A glycine, with no side chain to cover its backbone, lies among the hydrophobic strand residues of this site on RP828, a putative adhesin from Rickettsia prowazekii. All structures and binding outcomes here are computed predictions, not measurements.

Target: ECIDNEWYLRADAGVAMFNKEQDKATGVKLKSNKAIPIDLGIGYYISENVRADLTLGTTIGGKLKKYGAATNTHFTGTNVSVSHKPTVTRLLINGYVDLTSFDMFDVFVGGGVGPALVKEKISGVSGLASNTKNKTNVSYKLIFGTSAQIADGVKVELAYSWINDGKTKTHNVMYKGASVQTGGMRYQSHNLTVGVRFGI

Starting binder: DIKMRKEVVKPSIDILKAIIKMHEEDLKEDEEDEGVEPEDIEELKAGIKALKILLGFLEALLEALDAEEAEEEEEEEEHN

Backbone model:
């Protein structure tokens, strides 16, 4: 049982997969490799079943890439290699509600919202080595998970979350005498994280 | 119930180890890929290090539970 009106610190990390997106310049659909979501936070147990926290997090090391036949009119039928590398940094306010409790386990749902800086590095188009664009979006998260108290004031958490980080900036690159648009990808991810909450 | 707490912590450790292994395999592939910039490799290494720090904390929690279990077993023996 949580202590009423208690603050906690949290840390969690795991694996994230971004949804497929289409590169506008070439028309190929990009698949995510695995990324690393990392969050640190401070929160408060509002009641026995409700808590809120503020998290500073990042998703790093991910890339969406594909080698394949292009479908854009400037590249149609040509095999291309394209890479979009997002790095997302988020400051979210989150709320959580316990749905049920067994002995030492809680099952909860929650969500969060806040600003996120989405940095996107694009390569493999028009011979550019890299092209980095930043955009600040409103990011939101839905989270479902379970936690258990394993020591006085210490809980371990396993959670799934879905995060929408919004779209990146578009920009034009020149290829074979034509200006083509790239970027503008919507970053949504599915995350599996392991974490701890430590009461203070 | 110390045994139940250990039955939560152990799978959590196993899951995190599997996640770390997946990311280490991705790191190996990136290190062999000439198109990957050194900055991106260092970013992935930093992320893996963060995961390992979390793993270390969970392993310390399991060790504390093992010590607590040993104390309970000694107390039970002293009662007969």
């Amino acid at each position: 049982e949580c202590i009423d009106n208690e603050w906690y610190l949290r840390a969690d990390a795991g694996v994230a997969m971004f949804n497929k997106e289409q590169d506008k310049a070439t028309g190929v659909k990009l698949k995510s490799n695995k990324a690393i979501p990392i969050d640190l936070g401070i929160g408060y147990y509002i009641s026995e079943n409700v808590r809120a926290d503020l998290t500073l997090g990042t998703t790093i090391g991910g890339k969406l890439k594909k080698y394949g036949a292009a479908t854009n009119t400037h590249f149609t039928g040509t095999n291309v290699s394209v890479s979009h590398k997002p790095t997302v940094t988020r400051l979210l306010i989150n709320g959580y509600v316990d749905l049920t409790s067994f002995d030492m386990f809680d099952v909860f749902v929650g969500g969060g919202v806040g600003p996120a800086l989405v940095k996107e590095k694009i390569s493999g188009v028009s011979g550019l080595a890299s092209n980095t664009k930043n955009k600040t979006n409103v990011s939101y998260k839905l989270i479902f998970g379970t936690s258990a108290q394993i020591a006085d004031g210490v809980k371990v958490e396993l959670a799934y979350s879905w995060i929408n980080d919004g779209k990146t900036k578009t920009h034009n690159v020149m290829y074979k005498g034509a200006s083509v648009q790239t970027g503008g990808m919507r970053y949504q991810s599915h995350n599996l994280t392991v974490g701890v909450r430590f009461g203070i | 119930d110390i045994k139940m707490r250990k039955e939560v912590v152990k799978p959590s450790i196993d899951i995190l180890k599997a996640i770390i292994k997946m990311h280490e395999e991705d790191l190996k592939e990136d290190e062999e890929d000439e198109g990957v910039e050194p900055e991106d490799i260092e970013e992935l290494k930093a992320g893996i290090k963060a995961l390992k720090i979390l793993l270390g904390f969970l392993e310390a929690l399991l060790e504390a539970l093992d010590a607590e279990e040993a104390e309970e077993e000694e107390e039970e023996e002293e009662h007969n």

That glycine is target G14. The binder lays two helices across it and the surrounding strands, while acidic residues in and around their connecting loop meet target lysines.

## Design 1: positions 4, 23 and 79

Provided M4E+H23F+H79N is present, the binder's hold on the target is predicted to tighten. On helix 1, F23 gives up the histidine's hydrogen bond to the target G14 backbone but still lies against target V15, K34, A35 and I36, a patch that plausibly prefers a nonpolar ring. E4 trades packing against target M104 for an unfavorable approach to target D103, and position 79 makes no lasting contact. F23 is the likeliest contributor, though it is not tested alone. This becomes the template.

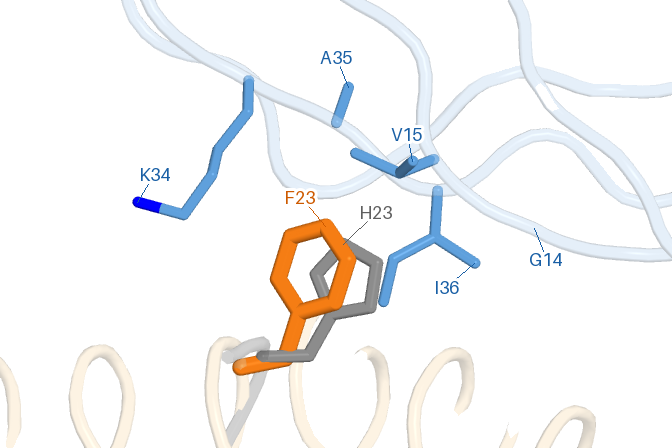
H23F beside target G14, V15, K34, A35 and I36, with the old side chain gray, the new one orange and target residues blue. Dashes in these pictures mark polar contacts in a single prediction; some don't hold up in repeat predictions, and the text doesn't count them.

## Design 2: positions 12, 15 and 43

All told, the S12Y+I15L+E43Y variant is predicted to bind about as well as the template, which stays. On helix 1, Y12 reaches across target V156, E157, L158 and V194, while L15 keeps the isoleucine's partners. On helix 2, Y43 loses the glutamate's salt bridge to target K85 and hydrogen bonds to target G61 and T87. Gains and losses may cancel.

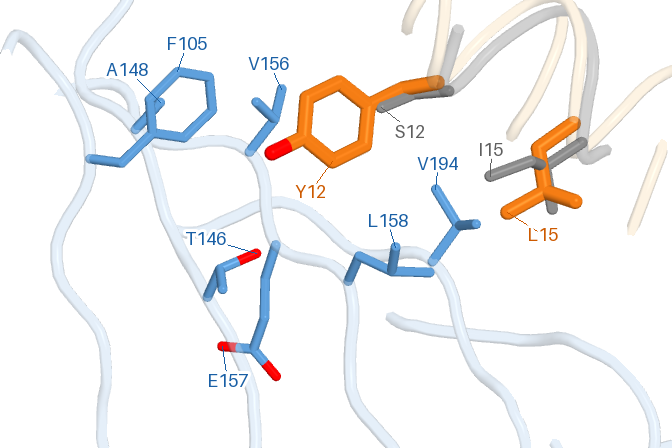
S12Y+I15L near target V156, E157, L158 and V194.

## Design 3: position 51

With L51Q applied, predicted binding is slightly enhanced. The helix 2 leucine rested on target A13, G14 and I36; glutamine keeps the I36 contact and hydrogen-bonds to the G14 backbone. Its amide probably satisfies a backbone group left unpaired since H23 was replaced. The edit is carried forward.

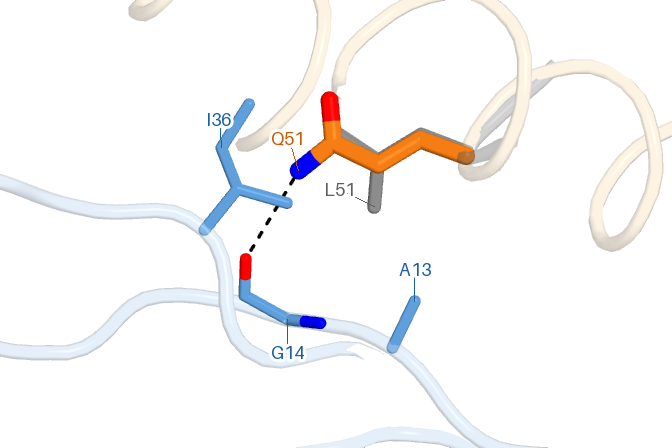
L51Q with target A13, G14 and I36.

## Design 4: positions 32, 57 and 74

The E32A+F57V+E74A variant, set against the template, is a stronger binder in the model. F57, on helix 2, has no persistent contact in the template, whereas the smaller valine settles against target F198. Positions 32 and 74 stay off the interface, though alanine may favor their helices, so the credit cannot be assigned. All three edits are kept.

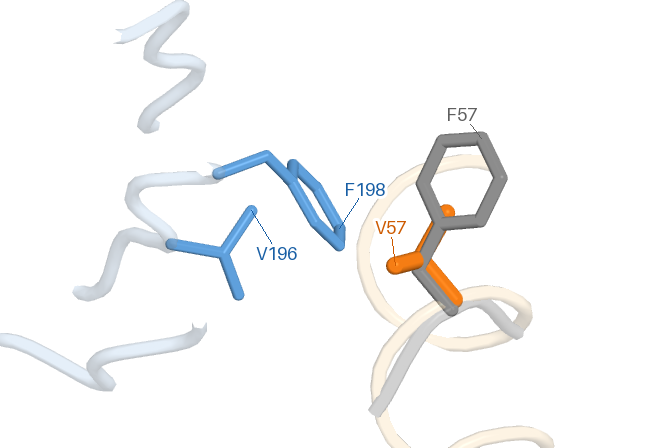
F57V with target V196 and F198.

## Design 5: positions 5, 6 and 10

With R5E+K6A+K10R present, the binder's grip is expected to hold. Early in helix 1, E5 still touches target I150 but loses the arginine's hydrogen bond to that backbone and its contact with target M104. Positions 6 and 10 have no regular partner. The hydrogen bond seems dispensable, and the template is unchanged.

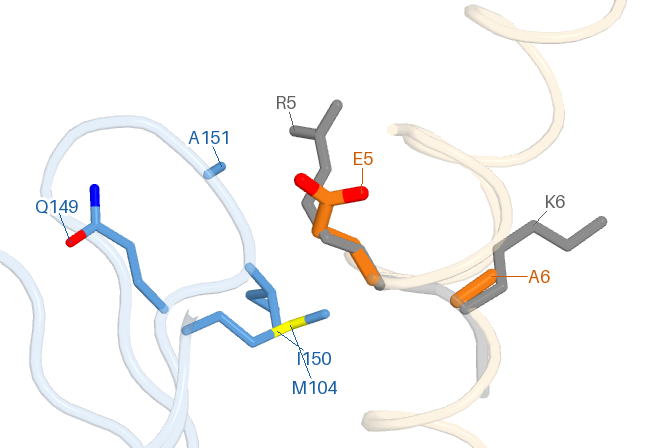
R5E+K6A near target M104, Q149, I150 and A151.

## Design 6: positions 19 and 23

Overall, the I19V+F23V variant is predicted to bind more weakly. V19 still meets target G14 and V15, but V23 retains only target I36 from the phenylalanine's patch. Valine is probably too short to cover that surface, although the change at 19 may contribute. Neither edit is kept.

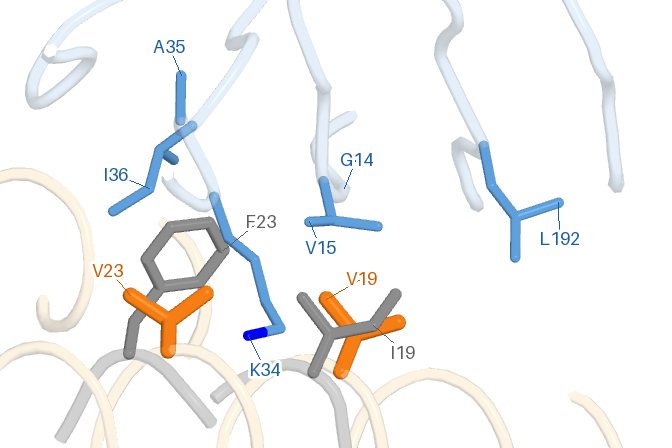
I19V+F23V with target G14, V15, K34, A35 and I36.

## Design 7: positions 35, 39 and 47

With G35L+E39R+G47L applied, computed binding is greatly reduced. On helix 2, L47 presses on target I36 and I60, which glycine only grazed, and R39 brings positive charge near target K121. The loop's L35 finds no partner. Binder D40 loses its salt bridge to target K121, and E43 its hydrogen bond to target G61. Crowding, repulsion or a less flexible loop could each be responsible. The template stays.

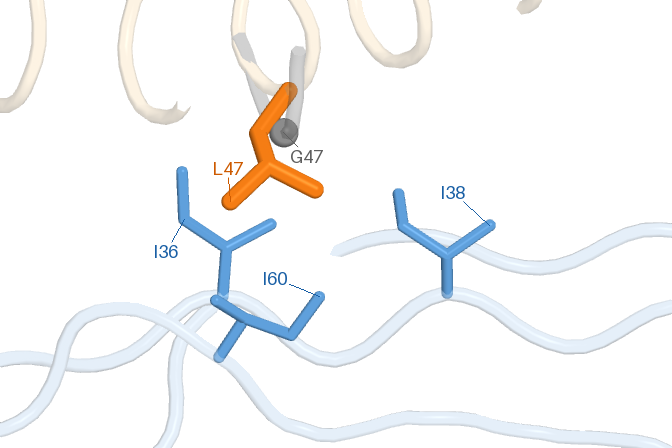
G47L with target I36, I38 and I60.

## Design 8: positions 12, 41 and 51

Set against the template, S12F+I41E+Q51L is a weaker predicted binder and is dropped. F12 gains broad contact around target F105, V156 and L158, while position 41 remains uninvolved. L51 forfeits the hydrogen bond to target G14, undoing an earlier slight gain. Binder V8 also leaves target A148, suggesting that the new ring displaces helix 1.

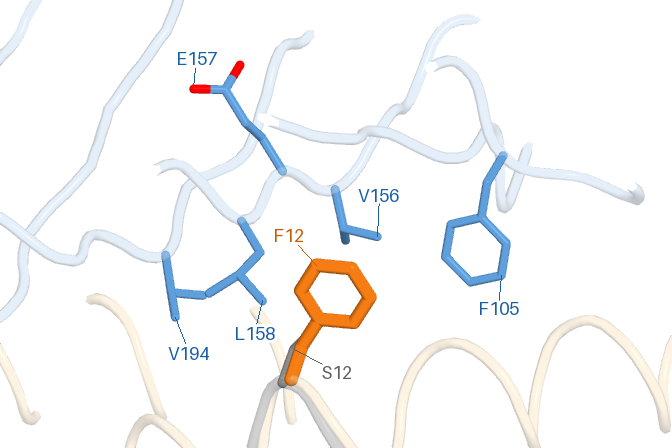
S12F with target F105, V156, E157, L158 and V194.

## Design 9: positions 8, 15 and 44

Provided V8W+I15M+L44M is present, the modelled hold stays much the same. On helix 1, W8 extends to target T146, S147, V156 and E157 but leaves target I150, and M15 exchanges target V194 for L192. Position 44, on helix 2, remains marginal. Packing seems redistributed without net benefit, and the template stands.

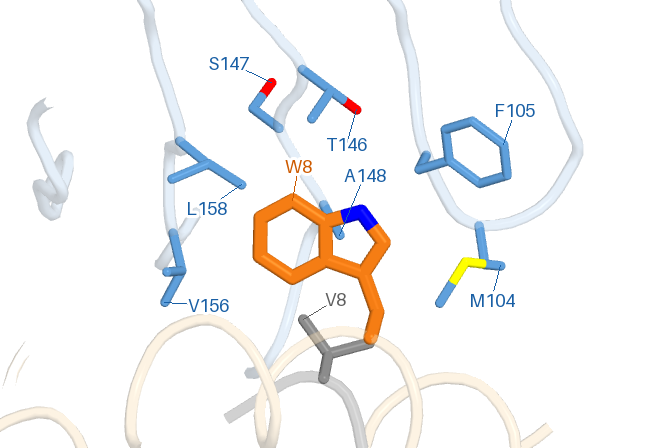
V8W with target M104, F105, T146, S147, A148 and V156.

## Design 10: positions 12, 47 and 57

All told, S12Y+G47F+V57I binds more weakly in the prediction and is set aside. Y12 again spreads over the strand around target V156, F47 meets target I36, I38, T58 and I60, and I57 keeps target F198. Meanwhile binder V8 loses target A148 and I150. Rings replacing small residues may prop the helices away from the sheet.

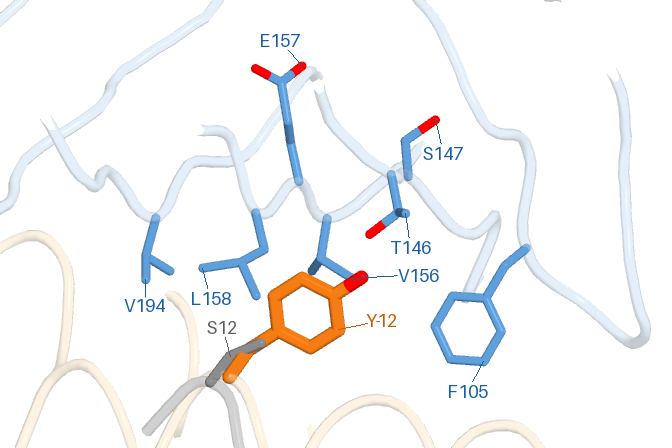
S12Y with target F105, V156, E157, L158 and V194.

## Design 11: positions 12, 23 and 51

With S12F+F23W+Q51T applied, binding is expected to fall sharply. W23 keeps the phenylalanine's patch and hydrogen-bonds to target G14, while T51 loses its own bond there and rests only on target A13. F12 adds packing as before, but binder V8 leaves target A148 and binder I19 leaves target V15. The combined bulk may unseat helix 1, though no single cause is isolated. The template stays.

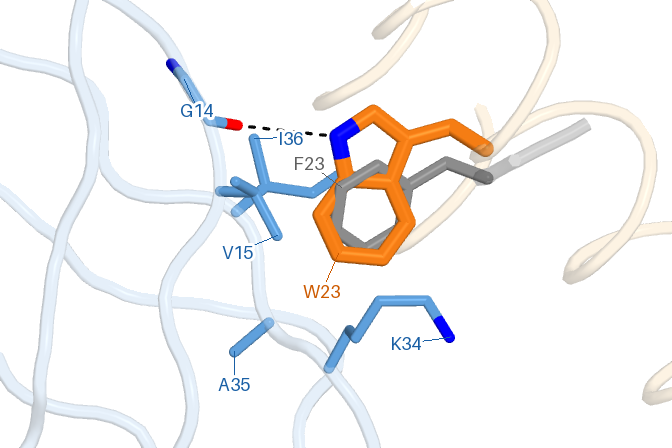
F23W with target G14, V15, K34, A35 and I36.

## Design 12: positions 1, 4 and 5

The D1G+E4M+R5E variant is computed to be roughly equivalent to the template and is not adopted. M4 regains target M104 and removes the like-charge approach to target D103, while E5 loses the hydrogen bond to target I150. Position 1 stays free. This end of the binder appears tolerant.

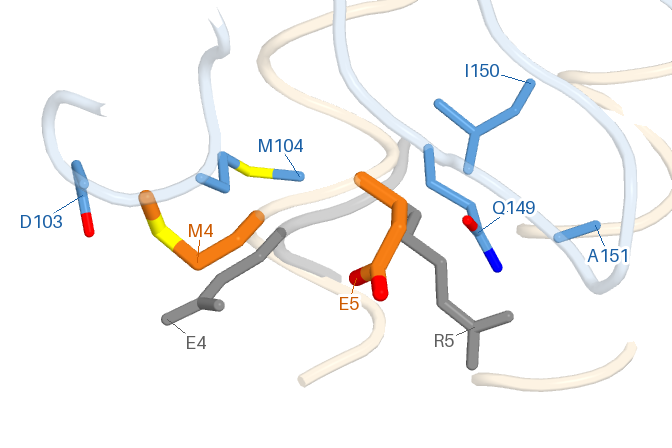
E4M+R5E near target D103, M104 and I150.

## Design 13: positions 8, 12 and 71

With V8P+S12A+E71A present, the predicted grip holds steady. P8 preserves the valine's contacts with target M104, F105, A148 and I150, despite proline's tendency to bend helices. A12, like serine, only brushes target V156 and V194, and position 71 is off the interface. The template is retained.

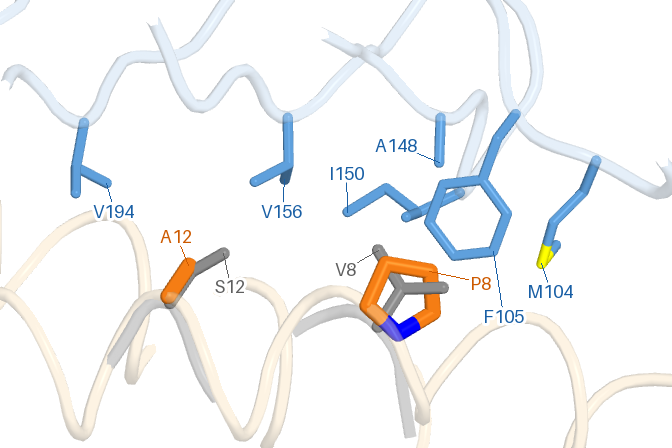
V8P+S12A with target M104, F105, A148, I150, V156 and V194.

## Design 14: positions 50, 54 and 58

On balance, A50I+L54H+L58Y is predicted to bind slightly more weakly. Along helix 2, I50 stays on target I38, while H54 and Y58 add backbone hydrogen bonds to target V194 and G195, respectively. However, binder I15 loses target L158 and V194. Lost packing and the cost of burying polar groups may outweigh the new bonds. The edits are dropped.

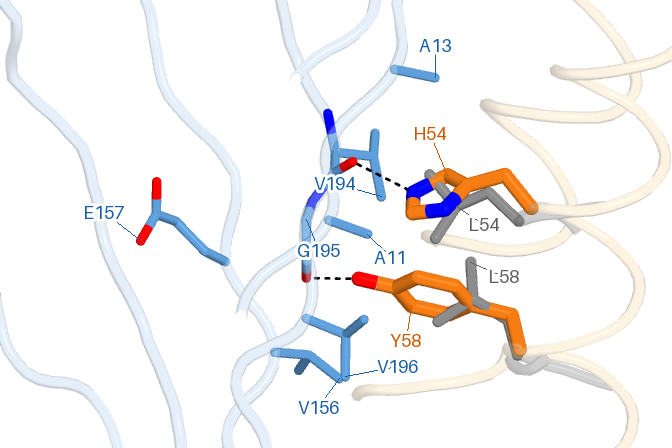
L54H+L58Y with target A11, A13, V156, V194 and G195.

## Design 15: positions 37 and 50

With E37D+A50G applied, modelled binding is slightly enhanced. The shorter loop acid keeps its salt bridge to target K121, and G50 nearly relinquishes the alanine's contact with target I38. These contacts do not explain the gain. Both edits enter the template.

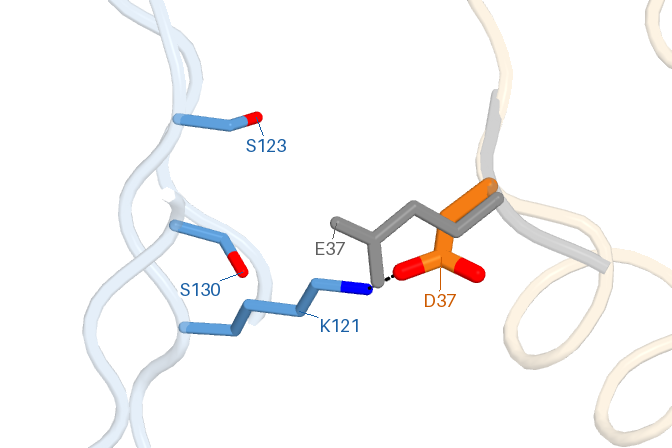
E37D with target K121, S123 and S130.

## Design 16: positions 12, 34 and 49

Set against the new template, S12A+E34P+K49N is an equivalent binder by prediction and is not kept. A12 again skims target V156 and V194, and positions 34 and 49 have no stable contact before or after.

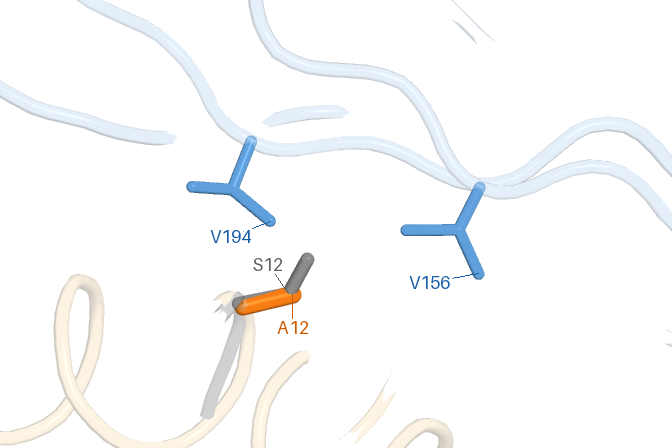
S12A with target V156 and V194.

## Design 17: positions 1 and 71

Provided D1S+E71A is present, the hold is expected to remain about the same. Neither the first residue nor position 71, late in helix 2, engages the target in either form. The template stays.

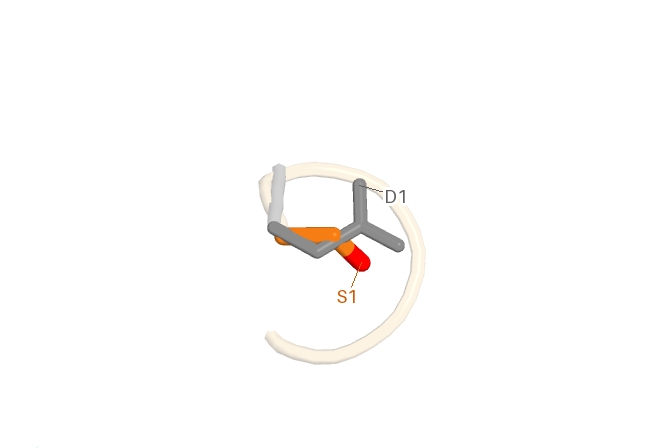
D1S, with no target residue near enough to draw.

## What the target wants

The best design is design 15, predicted to bind far better than the start. It carries M4E+H23F+E32A+E37D+A50G+L51Q+F57V+E74A+H79N, and its interface is modelled with confidence.

Final binder: DIKERKEVVKPSIDILKAIIKMFEEDLKEDEADEGVDPEDIEELKAGIKGQKILLGVLEALLEALDAEEAEEEAEEEENN

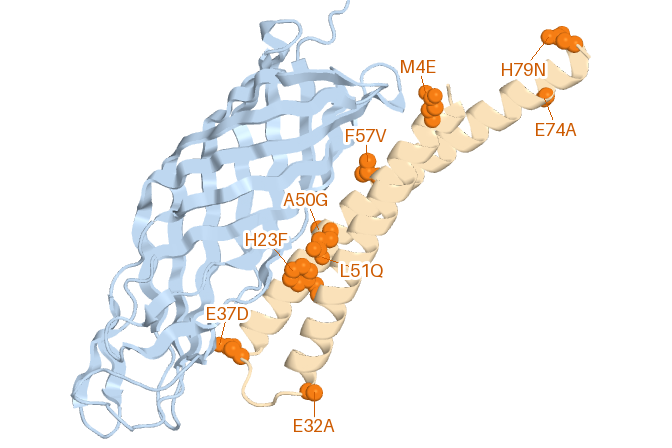
The final complex, with the target pale blue, the binder pale orange and side chains that differ from the start as orange spheres.

The predictions favor a nonpolar face of moderate bulk. Binder V8, V9, I15 and I19 supply it on helix 1, and L54, V57, L58 and L61 on helix 2. Near target G14, they favor phenylalanine at binder position 23 to cover the neighboring patch and, by a small margin, glutamine at 51 to pair with the backbone. Binder acids at 26, 30, 37, 40 and 43 complement target K34, K63, K85 and K121.

The predictions argue against bulk at binder position 47, positive charge near target K121 and a short side chain at 23, although each was tested alongside other edits. A small residue is also the safer choice at 12, where aromatic rings add contacts but never appear in a design with better predicted binding.